# Side-chain recognition between a minibinder and a FAS1-like dehydratase domain

The target was a FAS1-like dehydratase domain-containing protein from Pseudomonadota.

Target sequence: MNVPLVTDAWKADWQPMVAAVGRNFDDRPIVFAADRIEYSAVRRWLEPLEFDCALHYDRDVARRHGHEDVVVPVAALPTFALEPMWRPGDVLFDSDARDAQPSRSAVSGIRCGLEPPTTGFFATDLDIDYLLPVTVGDRLAKHGAWLVACEPKETRVGRGAFITWQSQLVNERLDVVARIRTTFFRYNPSPES

Starting minibinder: MHVSIKPEEIEDEETGDRLLRVTARVRDDDDDDETEVTVIVNLKELNRNRRLYDGYPVFRKREDGRRFVILVDKNGLALVLIH

Computed backbone of the complex, before any changes:
Amino acid sequence: MNVPLVTDAWKADWQPMVAAVGRNFDDRPIVFAADRIEYSAVRRWLEPLEFDCALHYDRDVARRHGHEDVVVPVAALPTFALEPMWRPGDVLFDSDARDAQPSRSAVSGIRCGLEPPTTGFFATDLDIDYLLPVTVGDRLAKHGAWLVACEPKETRVGRGAFITWQSQLVNERLDVVARIRTTFFRYNPSPES
Amino acid sequence: MHVSIKPEEIEDEETGDRLLRVTARVRDDDDDDETEVTVIVNLKELNRNRRLYDGYPVFRKREDGRRFVILVDKNGLALVLIH
């Protein structure tokens, strides 16, 4: 058994999360996006960016490159994998406060409940494997929230942990089309100057 | 295709403004070569350039005649489109 030195006692607050590395913290049934990806959705996503790769606009070009249909840009995959956010009758807010947060969000879910309190947070790394192309007509889902690393560490900005989460995007056949790892540093600022 | 993105908050030496330096590395499956692209964003500009995306589209850059777009959110997460 390894017991931290007295000067590293703060790391003990992180040990429940360190011990949980390897767990999937999102074991809900897979919830697919409400709709199949449509030509107009891809076009509207790309037009403000003026991104002019023909694979994303022209079915004939995409088919000449071996795709069944217009290819969805890889940067848009997380958008097209969002689960249905709200339906008539859902309650998203349980408070009238001006700063109330919704009880559920399609873009949340980077916490597991084992973290000690922190006030600071920033991203340090994003690693994505794009494994299979996605085309118009596909329907996507985000699957899983595996805690793959938690490293308590003192840095210039404060004491905290580097935390890496992994999720994947799947199609209706349950093929993994992308694998996403995101690393954040969650910390309490140093009391220094 | 593998994409690795590393954001870093820095300070503009002239103005003291908070800047985000985003380095993206892209490697295609059939190519051992890696394309590296760096952009620098003033964090004030992220609030002004909000769009309908899950991130904030911030910049378009040309590098060696290639087109790319970087989408950056307020936490420093970025997505890269490369032509």

All structures and binding outcomes were computed rather than measured.

## Step 1: L71F/L77R

With L71F/L77R, recognition of the target was predicted to deteriorate, and the starting design remained the incumbent. Binder position 71 shifted from target Trp45 to Leu49, while the new Arg77 only grazed the surface. Among other losses, binder Tyr53 stopped packing against target Trp45, which may have contributed.

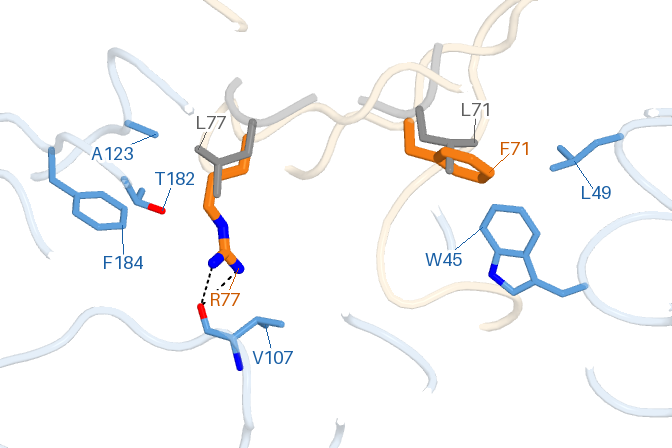
L71F/L77R near target Trp45, Leu49, Thr182 and Phe184, with old side chains gray, new ones orange and target residues blue. In every panel, a dashed line is a polar contact in that particular model; the text follows the consensus of the predictions, so the two can differ.

## Step 2: M1L/K6N

The M1L/K6N mutant was expected to bind less avidly than the incumbent. In the binder's first strand, Leu1 kept its backbone pairing with target Tyr130 but lacked methionine's contact with target Val74. Binder Asn6 reduced a salt bridge with target Asp125 to a hydrogen bond. Either the shorter reach or the missing charge could have been responsible.

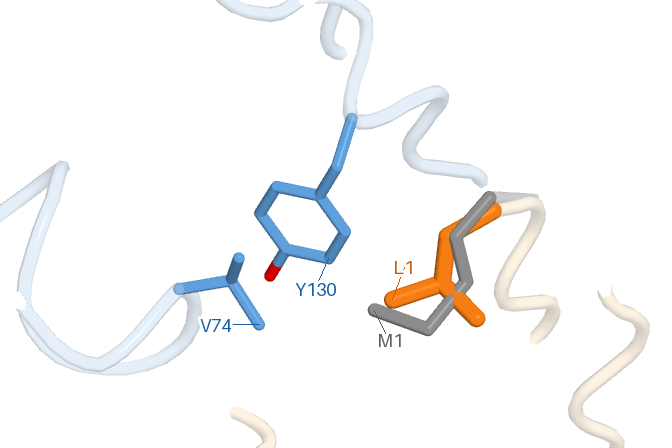
M1L beside target Val74 and Tyr130.

## Step 3: Y53L/D54Q

The binder with Y53L/D54Q roughly matched the incumbent in predicted binding and was not adopted. Its loop residue Tyr53 had lain against target Trp45, Pro48 and Leu49 and hydrogen-bonded to the Trp45 backbone. Leucine made no lasting contact, but the neighboring Gln54 took over that bond and much of the packing, apparently compensating.

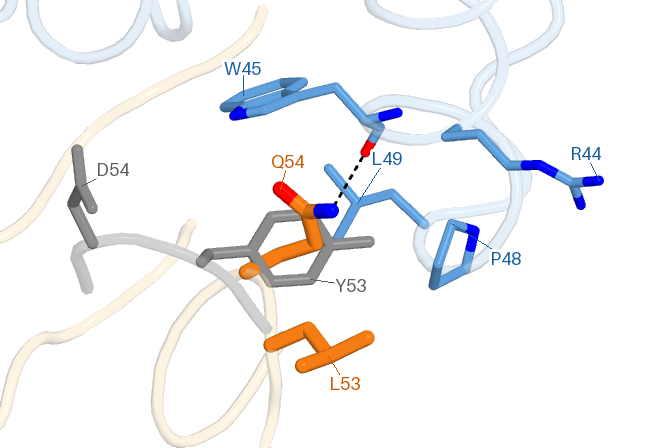
Y53L/D54Q near target Trp45, Pro48 and Leu49, with the old binder superposed on the new pose.

## Step 4: M1W/Y53V/L79Y

With M1W/Y53V/L79Y, the modelled binder gripped the target worse than the incumbent did. Its Trp1 missed target Val74, and its Val53 retained target Pro48 and Leu49 but neither touched nor hydrogen-bonded to Trp45. These losses seemingly outweighed new packing between binder Tyr79 and target Leu126.

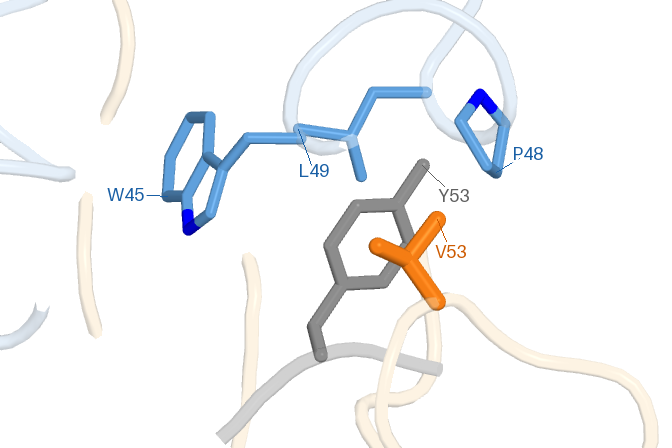
Y53V near target Trp45, Pro48 and Leu49, with the old binder superposed on the new pose.

## Step 5: L77V/A78R/H83K

When L77V/A78R/H83K was introduced, predicted recognition fell below the incumbent's. Binder positions 77 and 78 only brushed the target before and after. The clearest change was at the binder's end, where His83 had rested on target Cys53 and lysine found no stable partner, a possible cause of the decline.

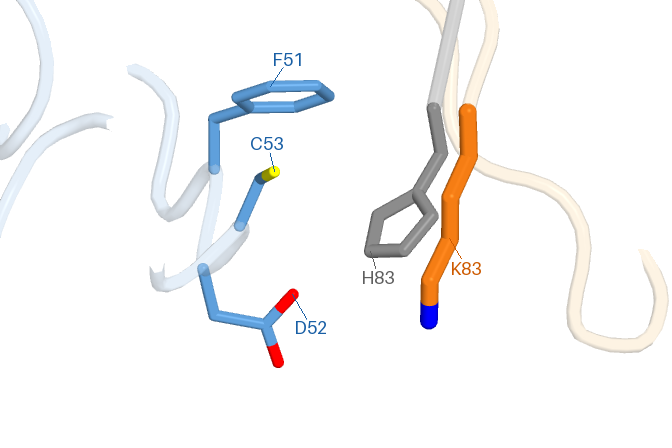
H83K beside target Phe51, Asp52 and Cys53.

## Step 6: M1A/V3A/Y53F

The M1A/V3A/Y53F mutant was expected to bind far less avidly than the incumbent. It could not be placed reliably on the target, so only the old contacts offered clues. The alanines probably stripped away packing around target Val74 and Tyr130, while phenylalanine lacked a hydroxyl for bonding to the target's Trp45 backbone.

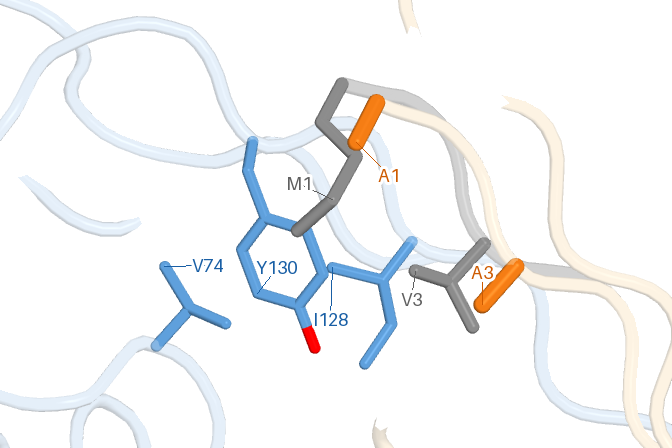
M1A/V3A near target Val74, Ile128 and Tyr130.

## Step 7: S4P/P7V

The binder with S4P/P7V was predicted to underperform the incumbent by a wide margin, and its placement was uncertain. Its Ser4 had hydrogen-bonded to target Asp127, and its Pro7 had touched target Ala123 and Thr124. Proline lacks an amide hydrogen and constrains the backbone, so at position 4 it may have distorted the paired strand.

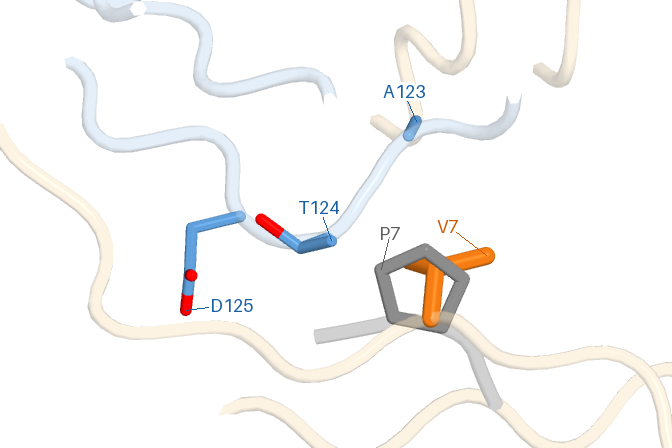
P7V near target Ala123, Thr124 and Asp125, with the variant superposed on the earlier pose.

## Step 8: I5K/R60A/L71I

With I5K/R60A/L71I, the computed grip was far worse than the incumbent's, and no dependable complex emerged. Binder Ile5 had met target Leu126 through both backbone and side chain, so a charge beside that hydrophobic partner was a plausible liability. The other swaps could also have mattered: binder Leu71 had touched target Trp45, although binder Arg60 had no regular partner.

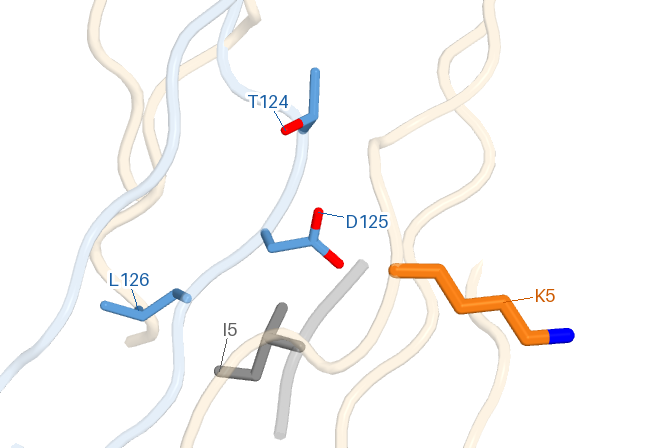
I5K near target Asp125 and Leu126, with the variant superposed on the earlier pose.

## Step 9: Y53F/L71Y/L81F

After Y53F/L71Y/L81F, recognition was predicted to deteriorate relative to the incumbent. Neither Phe53 nor Tyr71 of the binder engaged the target consistently, and its Phe81 kept target Trp45 and Ala75 but lost Phe51. At position 53, a ring without a hydrogen-bond donor seemed insufficient to anchor the loop.

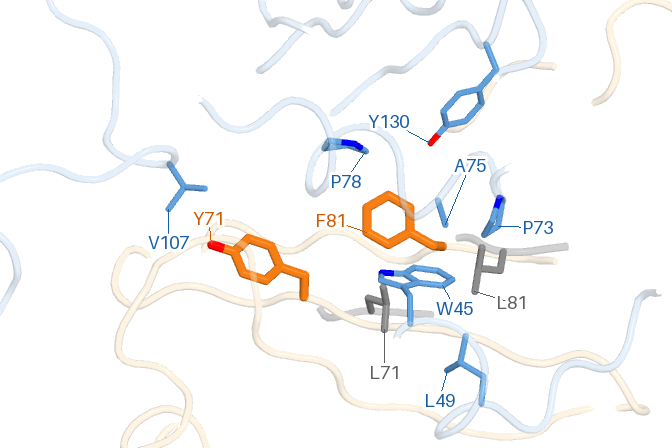
L71Y/L81F near target Trp45, Leu49 and Ala75.

## Step 10: M1I/V3A/D54E

The M1I/V3A/D54E mutant was expected to bind much less avidly than the incumbent and had no trustworthy binding mode. Binder Asp54 had been peripheral, whereas Met1 and Val3 had both pressed against target Tyr130. A second severe decline involving V3A suggested that valine's bulk or preference for strands mattered, though that swap was never tested alone.

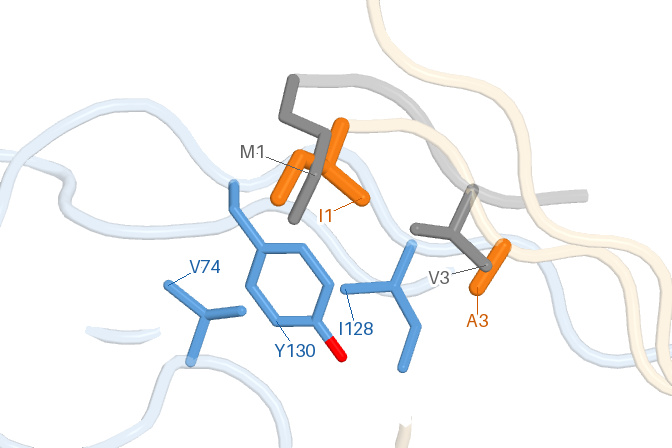
M1I/V3A near target Val74, Ile128 and Tyr130.

## Step 11: S4V/Y53R/L81F

The binder with S4V/Y53R/L81F greatly underperformed the incumbent in the prediction. Valine could not reproduce serine's side-chain hydrogen bond to target Asp127, and the other swaps replaced two residues nestled against target Trp45. Without a reliable bound structure, the cause remained unresolved.

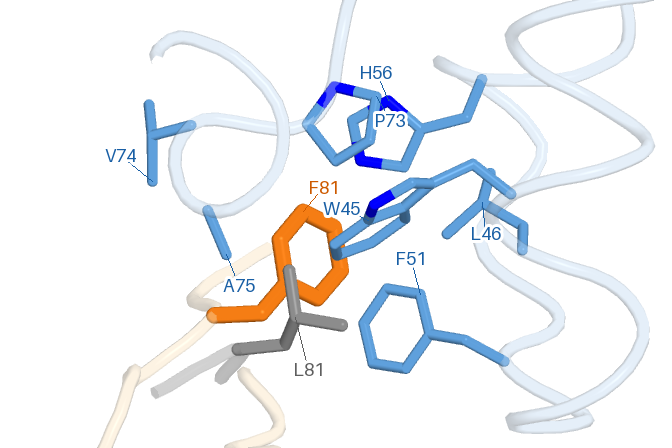
L81F among target Trp45, Phe51 and Ala75.

## Step 12: I5N/K6H/R60F

With I5N/K6H/R60F, the binder was predicted to grip far worse than the incumbent, in no well-defined orientation. Its position 5 again offered a polar group to target Leu126, and the largely neutral histidine probably forfeited the salt bridge to target Asp125. The contacts revealed nothing about binder Phe60.

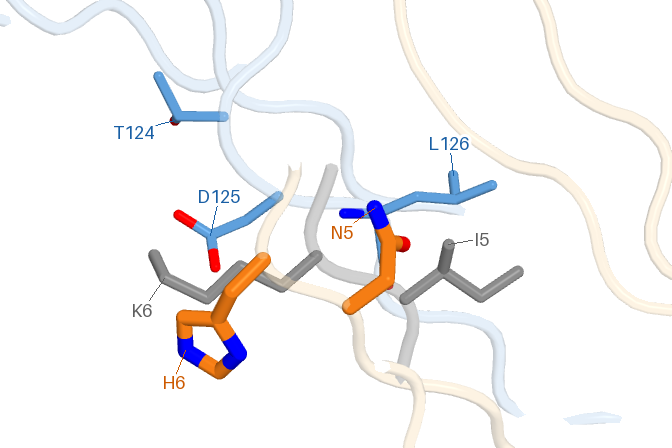
I5N/K6H near target Asp125 and Leu126, with the variant superposed on the earlier pose.

## Step 13: P7T/R60K/L71M

When P7T/R60K/L71M was introduced, predicted recognition improved, and this design became the incumbent. Binder Thr7, with the amide hydrogen that proline lacked, extended the backbone pairing to target Thr124 and leaned on target Phe122. Binder Lys60, unlike the arginine before it, formed a salt bridge with target Glu50 and a hydrogen bond to the target's Leu49 backbone.

Binder Met71 traded target Trp45 for Leu49, as Phe71 had in step 1. Elsewhere, binder Leu20 reached target Phe122, binder Val58 displaced Pro57 against target Leu49, and binder Arg67 lost its bond to the target's Glu50 backbone. The new polar interactions plausibly drove the gain, but no swap was isolated.

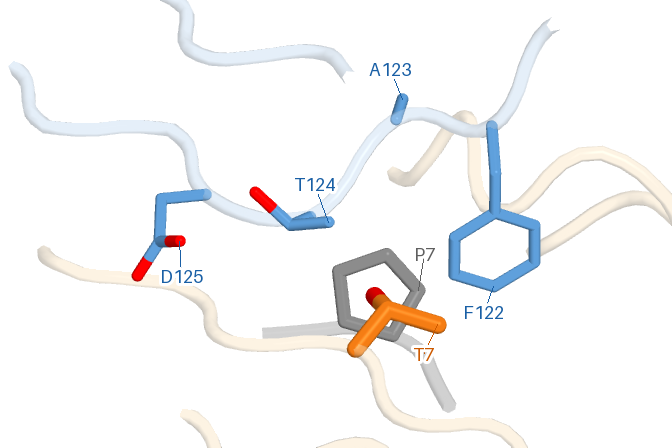
P7T beside target Phe122, Ala123 and Thr124.

## Step 14: T7R/Y53Q

The T7R/Y53Q mutant was expected to bind less avidly than the new incumbent and was set aside. Binder Arg7 preserved the pairing with target Thr124, but binder Gln53 gave up all of tyrosine's contacts. The binder's Val58 also left target Leu49, and its Asn75 and Leu77 lost interactions with target Ala123, so either swap could have contributed.

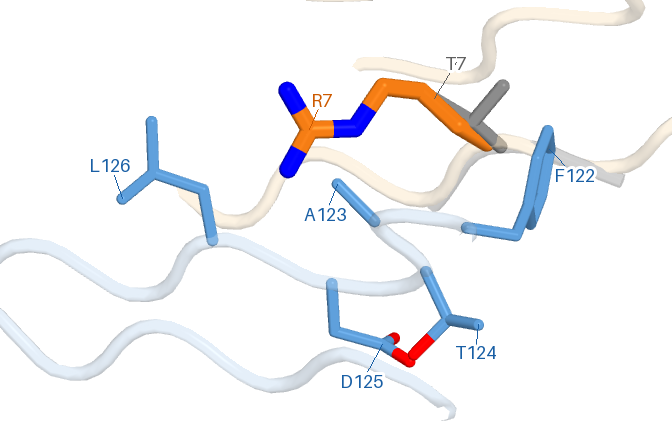
T7R beside target Phe122, Ala123 and Thr124.

## Step 15: Y53H/L79N

The binder with Y53H/L79N was predicted to outbind the incumbent, and both swaps were kept. Its His53, like tyrosine a ring with a hydrogen-bond donor, preserved the bond to target Trp45 and the surrounding packing. Binder Asn79 touched target Ala75 and hydrogen-bonded to its backbone, where leucine had made no persistent contact, while binder Val69 gained packing against target Leu49. The added bond offered a likely, though unproven, explanation.

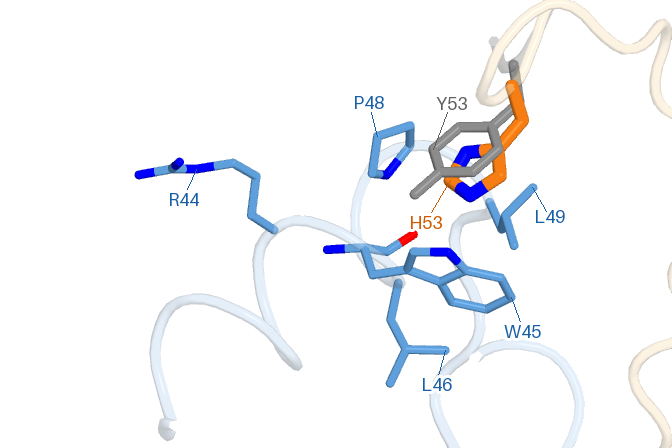
Y53H beside target Trp45, Pro48 and Leu49.

## What the target favored

The best design carried P7T/Y53H/R60K/L71M/L79N and was predicted to bind far better than the starting minibinder.

Final sequence: MHVSIKTEEIEDEETGDRLLRVTARVRDDDDDDETEVTVIVNLKELNRNRRLHDGYPVFKKREDGRRFVIMVDKNGLANVLIH

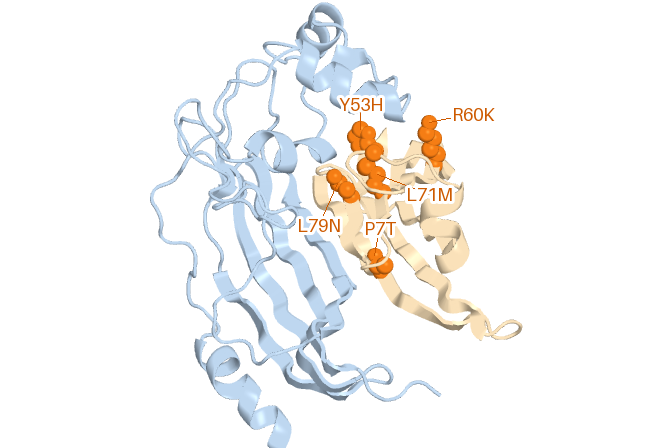
The final complex, with the target pale blue, the binder pale orange and the changed side chains as orange spheres.

The predictions favored a first binder strand paired along target Thr124 to Tyr130. Its preferred side chains were hydrophobic at Met1, Val3 and Ile5 and positive at Lys6, opposite target Asp125, followed by a residue such as Thr7 that could continue the backbone pairing.

Around target Trp45 and Leu49, they favored a binder loop that both packed and hydrogen-bonded, using tyrosine or histidine at position 53, with nonpolar support from binder Val58, Val69 and Leu81 and packing from His83. Binder Lys60 and Arg67 complemented target Glu50 and Asp52, and binder Asn79 suited the backbone of target Ala75.

Disfavored designs trimmed binder positions 1 and 3, replaced Ser4 with proline or valine, made position 5 polar, neutralized position 6, enlarged Leu81, or lost the loop's hold on target Trp45. Because swaps always came in groups, each of these preferences remained an inference.